Scientist: How does an antibody grip a surface where acidic and basic side chains sit among greasy ones? That is the problem posed by this patch of helices and loops on a DNA-packaging protein from Anaerococcus.

The target sequence, possibly a single domain: MKNAEKIDSLTTLVKQREGILNSVQDEYIKAIVEGVIKELEKQHGISVNLDDMDIFMLIVDMASFRYSNRDSIEGFPKHLEYRLRNFYINKSNDIEGE

The starting antibody Fv, numbered sequentially along each chain: VH: QVQLLESGAELARPGASVKLSCKASGYTFTVYWMQWVRQRPGQGLEWIGAILPDSGKTRYSQKFKGKATLTADTSSSTASMQLSSLASEDSAVYYCARSLLYIDYWGQGTSVTVSS VL: DIQMTQSPSSLSASLGGKVTITCKANQDISKYLAWYQHKPGKGPRLLIYYADKLESGISSRFSGSGSGRDYSFSISNLEPEDAATYYCLQDHGDPDTFGGGTKLEIK

The predicted pose of the binder on its target:
Amino acid sequence: MKNAEKIDSLTTLVKQREGILNSVQDEYIKAIVEGVIKELEKQHGISVNLDDMDIFMLIVDMASFRYSNRDSIEGFPKHLEYRLRNFYINKSNDIEGE
Amino acid sequence: QVQLLESGAELARPGASVKLSCKASGYTFTVYWMQWVRQRPGQGLEWIGAILPDSGKTRYSQKFKGKATLTADTSSSTASMQLSSLASEDSAVYYCARSLLYIDYWGQGTSVTVSS
Amino acid sequence: DIQMTQSPSSLSASLGGKVTITCKANQDISKYLAWYQHKPGKGPRLLIYYADKLESGISSRFSGSGSGRDYSFSISNLEPEDAATYYCLQDHGDPDTFGGGTKLEIK
Repeated sequence: MKNAEKIDSLTTLVKQREGILNSVQDEYIKAIVEGVIKELEKQHGISVNLDDMDIFMLIVDMASFRYSNRDSIEGFPKHLEYRLRNFYINKSNDIEGE
Repeated sequence: QVQLLESGAELARPGASVKLSCKASGYTFTVYWMQWVRQRPGQGLEWIGAILPDSGKTRYSQKFKGKATLTADTSSSTASMQLSSLASEDSAVYYCARSLLYIDYWGQGTSVTVSS
Repeated sequence: DIQMTQSPSSLSASLGGKVTITCKANQDISKYLAWYQHKPGKGPRLLIYYADKLESGISSRFSGSGSGRDYSFSISNLEPEDAATYYCLQDHGDPDTFGGGTKLEIK
């Protein structure tokens, strides 16, 4: 599937996770999803492959957190930080790929 | 268990329209794109288009714009494709298939026969 | 459109043998390629996704490889149920496009 379609699927999964049944916030949630992808690439140096289910689900979890905490300046919870760090370590160890 | 149950065989005259349905079960219907693919007799597979049921967003192959119209009914977990202005070259088996990252499950196919 | 050239169009092989099928794209598709098995009267079945990843529940007798424009699919230790038509599908470019198919017969 094209990356644009996968971003729309990510948006729908965030809505499902947060119990959102309408389309009123679709563009806002999509912007959060795109922001998370940019954060992974720019701030963590992770090349985002949306066919990688581990990164796909990490994006869902990070975007869901950002949506639920949209009025807060808090960082990610420790379990997400741990997953992110482990993903980065695994990608660094996999230096032949990409 | 994932199921995609496609509607029964269709027999139509040239110029008519038909509406094919694909009823989904065993997964969250709104989250997966529903793809549509056809196979004409003795030919390979052709991609027609896709719909995301949550938003109603669609994609179409340029060849099938104006020919195919995709809809989804989230209350019945049913995706539908209307084929208009049928011609003999539209005789084919039509498949629905779901995808989250890639197509991972296909329906059994619906035969459409267009004859004078 | 991304054109997928699949070879061969048909082949015959003996039980216990090995076959290899290729798909070549007319441009880089970045491993966004899947392999499907299709038997008459049934919907296609996903075997391999992202060029080389085995779908859950699929026998490890099926394998895939490749990158860029050149991709291969192999079946080892052929069994009678492997008789089918096999297709590659790219979903990197719009529209999605299939290879022409390979009909495999088992002797």

Colleague: Every structure and outcome we discuss is computed, and none is measured.

Scientist: How does heavy-chain Asp54→Gly, in CDR-H2, affect recognition of the target?

Colleague: Predicted recognition suffers. The aspartate hydrogen-bonds to the target's Thr12, rests against it and forms a salt bridge with Lys15, despite lying near the target's Asp26. Glycine has no side chain for those jobs, which may be why the mutant finds no reliable pose. We keep the starting design.

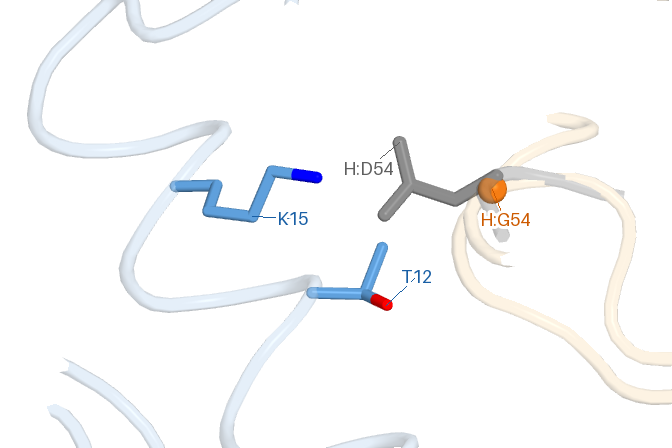
Heavy-chain Asp54→Gly is overlaid on the earlier pose near Thr12 and Lys15, with the old side chain gray, the new residue orange and target residues blue. Throughout, dashed lines are the polar contacts of just the one model drawn; the discussion ignores those that don't recur across predictions.

Scientist: Would the heavy-chain Val31→Pro mutant, in CDR-H1, outcompete the starting design?

Colleague: Yes, the predictions suggest it would. Proline keeps valine's packing against the target's Thr12 and Leu13, and the backbone gains a hydrogen bond to Ser9. Light-chain Asp91 also gains a backbone hydrogen bond to the target's Lys2. The ring may hold the loop in a shape that suits the helix. This becomes the best design so far.

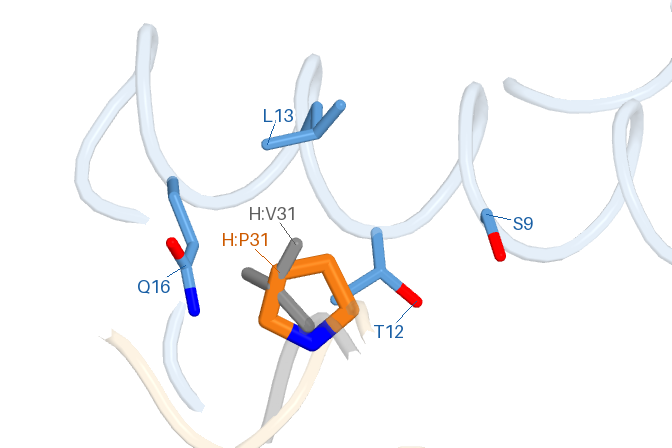
Heavy-chain Val31→Pro is shown with target Ser9, Thr12, Leu13 and Gln16.

Scientist: With heavy-chain Leu101→Ser and light-chain Gly93→Ala, one in each CDR3, is the antibody a weaker or stronger partner?

Colleague: Apparently neither, as modelled. Leucine lies against the target's Asp51, Met53 and Phe56, with a backbone bond to Met1. Serine keeps only Phe56 of these, but touches Lys6 and hydrogen-bonds to the Leu50 backbone. Alanine gives up glycine's backbone bond to the target's Lys2 and merely grazes it. Other contacts with Met1 vanish, while heavy-chain Leu100 reaches the target's Leu13. Gains and losses may cancel, and neither swap is kept.

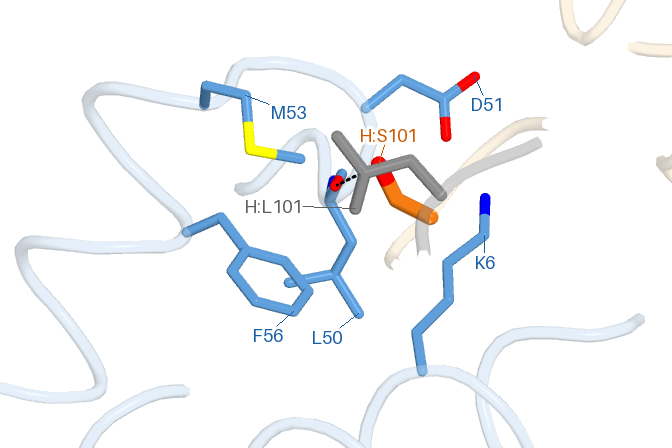
Heavy-chain Leu101→Ser is shown with target Lys6, Leu50, Asp51, Met53 and Phe56.

Scientist: Should light-chain Asp91→Leu, in CDR-L3, count as a downgrade?

Colleague: Yes, a large predicted downgrade. Aspartate touches the target's Met1 and hydrogen-bonds to its backbone, while its own backbone bonds to Lys2. The mutant has no dependable pose. Leucine's side chain cannot accept hydrogen bonds and may be too bulky beside the target's N-terminus, so aspartate stays.

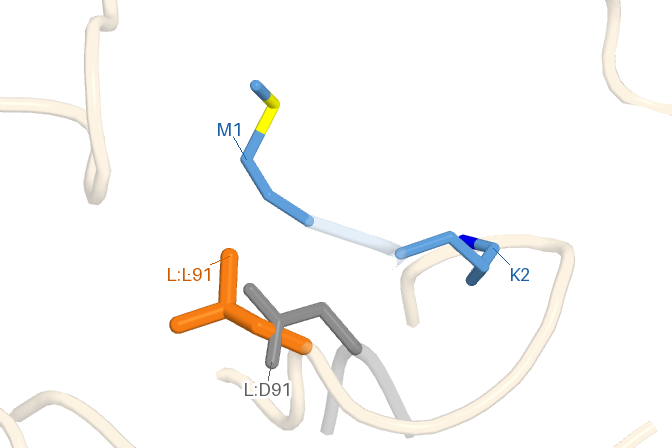
Light-chain Asp91→Leu is shown with target Met1 and Lys2.

Scientist: Would heavy-chain Leu52→Phe, in CDR-H2, together with heavy-chain Leu101→Ile change binding?

Colleague: Yes, predicted binding is much stronger. Leucine at 52 touches only the target's Asp8, whereas the phenyl ring spreads over Asp8, Ser9 and Thr12. Isoleucine at 101 keeps the target's Asp51, Met53 and Phe56 and adds Lys6, though the backbone bond to Met1 goes. Heavy-chain Trp33 also loses its bond to the target's Ser9. Broader packing plausibly outweighs those losses, but neither swap can take the credit alone. Both enter the best design so far.

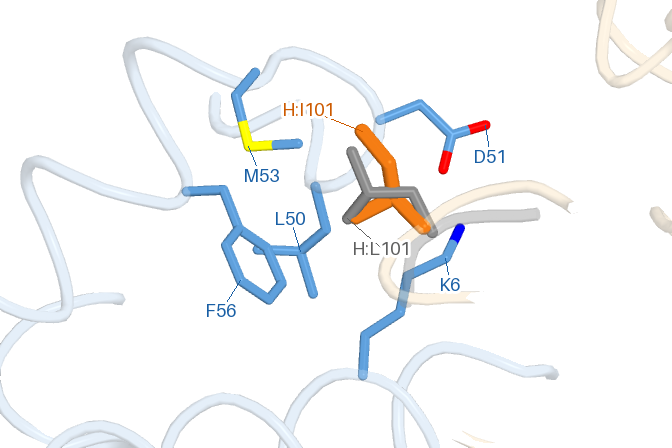
Heavy-chain Leu101→Ile is shown with target Lys6, Leu50, Asp51, Met53 and Phe56.

Scientist: Is binding lower or higher after light-chain Asp96→Pro, in CDR-L3?

Colleague: Much lower, by prediction. Aspartate forms a salt bridge with the target's Lys2, and proline makes no lasting contact. Heavy-chain Ile101 also loses touch with the target's Lys6. Removing the charge partner probably matters, and proline may distort the loop too. The swap is dropped.

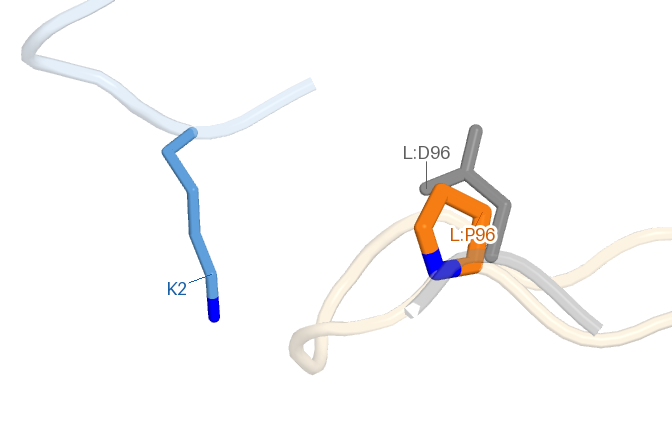
Light-chain Asp96→Pro is shown with target Lys2.

Scientist: What do heavy-chain Asp54→Glu and heavy-chain Ile101→Val together do to recognition?

Colleague: Predicted recognition suffers badly. Glutamate keeps the contacts with the target's Thr12 and Lys15, and even escapes the nearby charge of Asp26. Valine keeps the target's Asp51, Met53 and Phe56 but loses Lys6, and heavy-chain Thr28 stops packing against the target's Gln16. Such modest changes hardly explain so large a drop. Neither swap is kept.

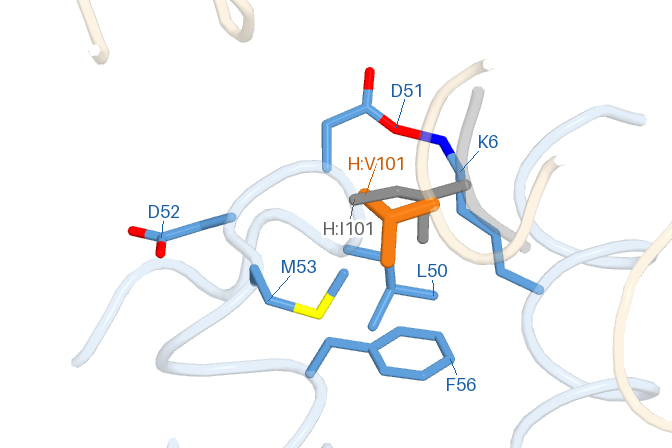
Heavy-chain Ile101→Val is shown with target Lys6, Leu50, Asp51, Asp52, Met53 and Phe56.

Scientist: Would light-chain Asp91→Gly outcompete the best design so far?

Colleague: No, it is expected to lose. In the current model, this aspartate sits near the target's Asp51, like charge against like. Glycine removes that and makes a backbone hydrogen bond with the target's Met1, so the contacts don't explain the result. Since leucine also fares poorly, I infer that a small polar side chain helps here. Aspartate remains.

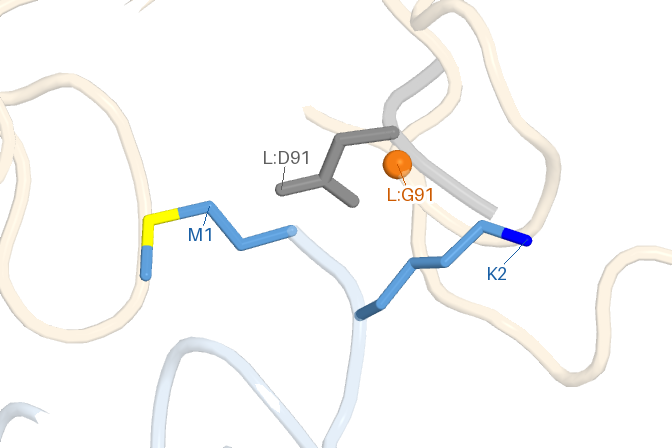
Light-chain Asp91→Gly is shown with target Met1 and Lys2.

Scientist: Is the heavy-chain Pro31→Leu mutant a weaker or stronger partner?

Colleague: Far weaker, the models suggest. Proline nestles against the target's Thr12 and Leu13 with a backbone bond to Ser9, but with leucine no convincing pose emerges. Valine is accommodated here without a ring, so leucine's extra length may be the trouble. We keep proline.

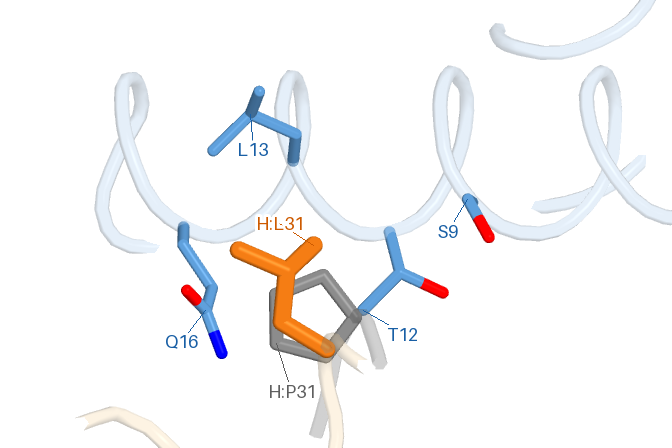
Heavy-chain Pro31→Leu is shown with target Ser9, Thr12, Leu13 and Gln16.

Scientist: Is light-chain Tyr32→Glu, in CDR-L1, a downgrade?

Colleague: No, a predicted upgrade. Tyrosine simply leans on the target's Asp51. Glutamate keeps that contact and adds a salt bridge to the target's Lys6. It also brings a negative charge near Asp51, but the attraction apparently outweighs the repulsion. This is now the best design so far.

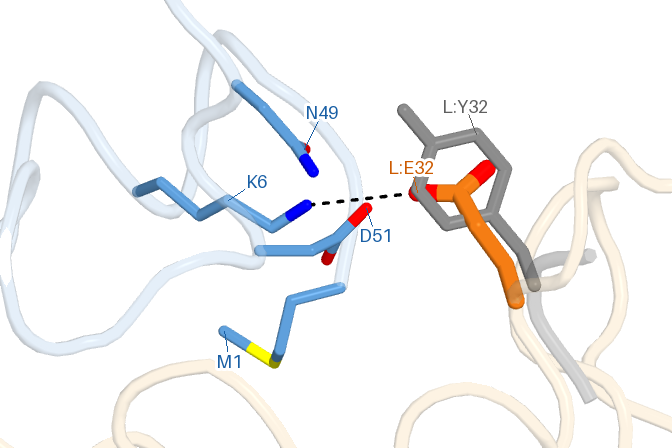
Light-chain Tyr32→Glu is shown with target Met1, Lys6, Asn49 and Asp51.

Scientist: Would heavy-chain Phe52→Arg leave the antibody binding any differently?

Colleague: Yes, far more weakly in the predictions. Phenylalanine covers the target's Asp8, Ser9 and Thr12, while the arginine mutant has no trustworthy pose. Although Asp8 might seem to invite a positive charge, heavy-chain Lys57 already pairs with it. Both leucine and phenylalanine fit here, suggesting that the spot prefers nonpolar packing. Phenylalanine stays.

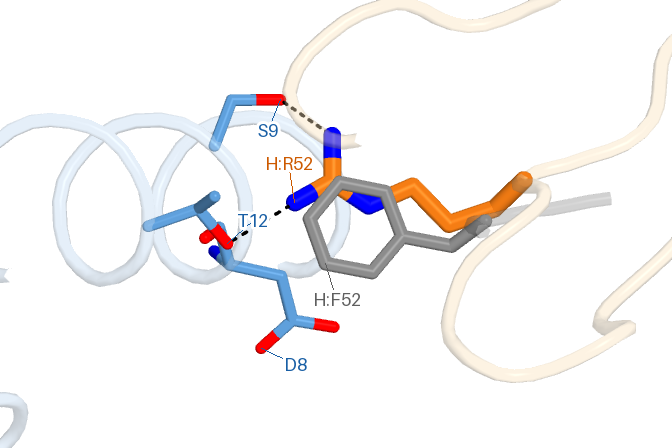
Heavy-chain Phe52→Arg is shown with target Asp8, Ser9 and Thr12.

Scientist: Is binding lower or higher after heavy-chain Ile101→Val on its own?

Colleague: Lower, as computed. Valine touches the same target residues, Asp51, Met53 and Phe56, but light-chain Glu32 loses its salt bridge to the target's Lys6, despite packing gains elsewhere. One carbon fewer may let the interface shift. The larger drop with the earlier pair hints that heavy-chain Asp54→Glu also costs something, though the background differs. Isoleucine is retained.

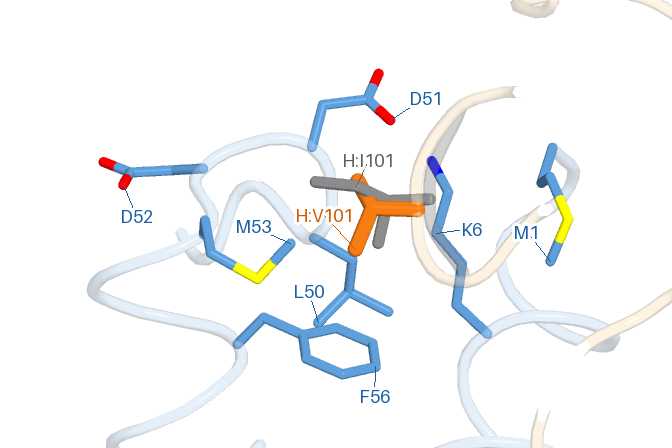
Heavy-chain Ile101→Val is shown with target Met1, Lys6, Leu50, Asp51, Asp52, Met53 and Phe56.

Scientist: How does heavy-chain Ile101→Asp affect recognition?

Colleague: It suffers greatly in the predictions. Aspartate keeps isoleucine's contacts and adds hydrogen bonds involving the target's Lys6 and Met53. However, light-chain Glu32 loses the target's Lys6, and light-chain Tyr50 loses its bond to the target's Asn49. Neutral serine is tolerated here in the earlier pair, so the likely problem is a negative charge beside the target's Asp51 and the greasy Met53 and Phe56. The swap is set aside.

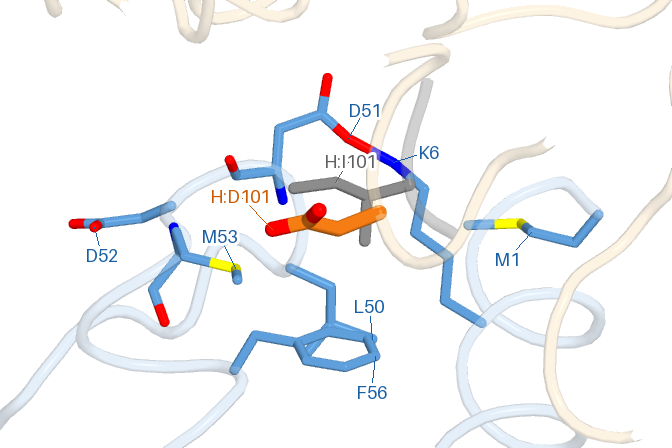
Heavy-chain Ile101→Asp is shown with target Met1, Lys6, Leu50, Asp51, Asp52, Met53 and Phe56.

Scientist: Would heavy-chain Ser99→Leu, in CDR-H3, outcompete the best design so far?

Colleague: No, it is predicted to lose. Serine touches the target's Met1, whereas leucine holds no stable contact. Some packing appears elsewhere, but heavy-chain Thr28 loses its hydrogen bond to the target's Gln16, and light-chain Glu32 loses its salt bridge. The added bulk may nudge the antibody out of position, so serine stays.

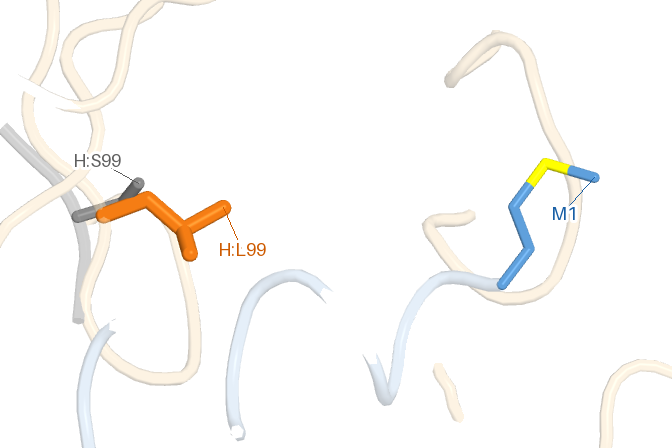
Heavy-chain Ser99→Leu is shown with target Met1.

Scientist: With heavy-chain Ile101→Leu and light-chain His92→Asn, in CDR-L3, is the antibody a weaker or stronger partner?

Colleague: Weaker, as modelled. Leucine keeps isoleucine's contacts, adds the target's Lys6 and makes a backbone bond with Met1. Asparagine, like histidine, only brushes the target's Lys2. Light-chain Glu32, though, loses both Lys6 and Asp51 on the target. That may explain the decline, but we cannot assign it to either swap. Neither is carried forward.

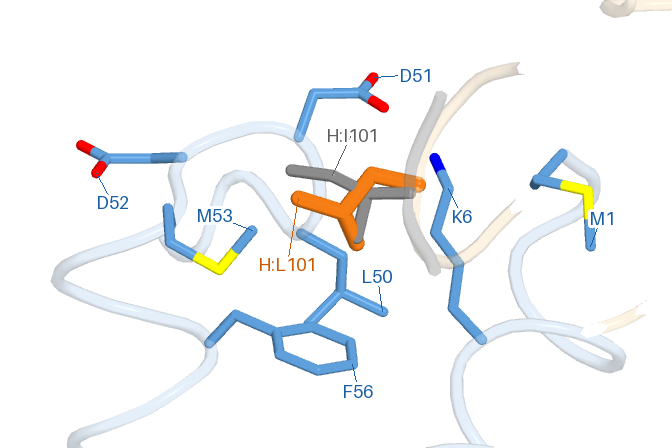
Heavy-chain Ile101→Leu is shown with target Met1, Lys6, Leu50, Asp51, Asp52, Met53 and Phe56.

Scientist: Which design comes out best overall?

Colleague: The one with heavy-chain Val31→Pro, Leu52→Phe and Leu101→Ile, plus light-chain Tyr32→Glu. It is predicted to bind far better than the start, with a confidently modelled interface.

Its sequence is: VH: QVQLLESGAELARPGASVKLSCKASGYTFTPYWMQWVRQRPGQGLEWIGAIFPDSGKTRYSQKFKGKATLTADTSSSTASMQLSSLASEDSAVYYCARSLIYIDYWGQGTSVTVSS VL: DIQMTQSPSSLSASLGGKVTITCKANQDISKELAWYQHKPGKGPRLLIYYADKLESGISSRFSGSGSGRDYSFSISNLEPEDAATYYCLQDHGDPDTFGGGTKLEIK

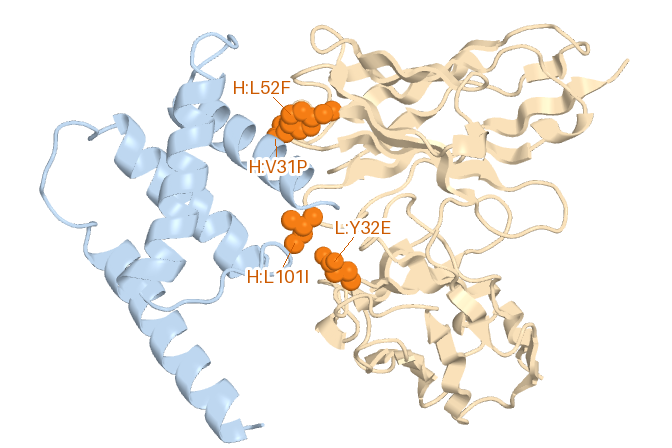
The final complex shows the target in pale blue, the antibody in pale orange and the side chains that differ from the start as orange spheres.

Scientist: So what does this target want from a binder?

Colleague: The predictions favor well-fitted nonpolar side chains surrounded by charge partners. On the heavy chain, that means compact Pro31 against the target's Thr12 and Leu13, Phe52 across its Asp8, Ser9 and Thr12, and Ile101 against its Met53 and Phe56. Heavy-chain Trp33 covers the target's Met1 and Glu5 throughout the final interface, though no swap tests it.

They also favor acids facing the target's lysines: heavy-chain Asp54 for Lys15, light-chain Glu32 for Lys6 and light-chain Asp96 for Lys2, with light-chain Asp91 bonding to the target's N-terminal backbone. They disfavor leucine's bulk at heavy-chain 31 and 99 or light-chain 91, arginine at heavy-chain 52, and aspartate or valine at heavy-chain 101. Avoid stripping away those acids, and be wary of swaps that add local contacts while breaking the salt bridge to the target's Lys6.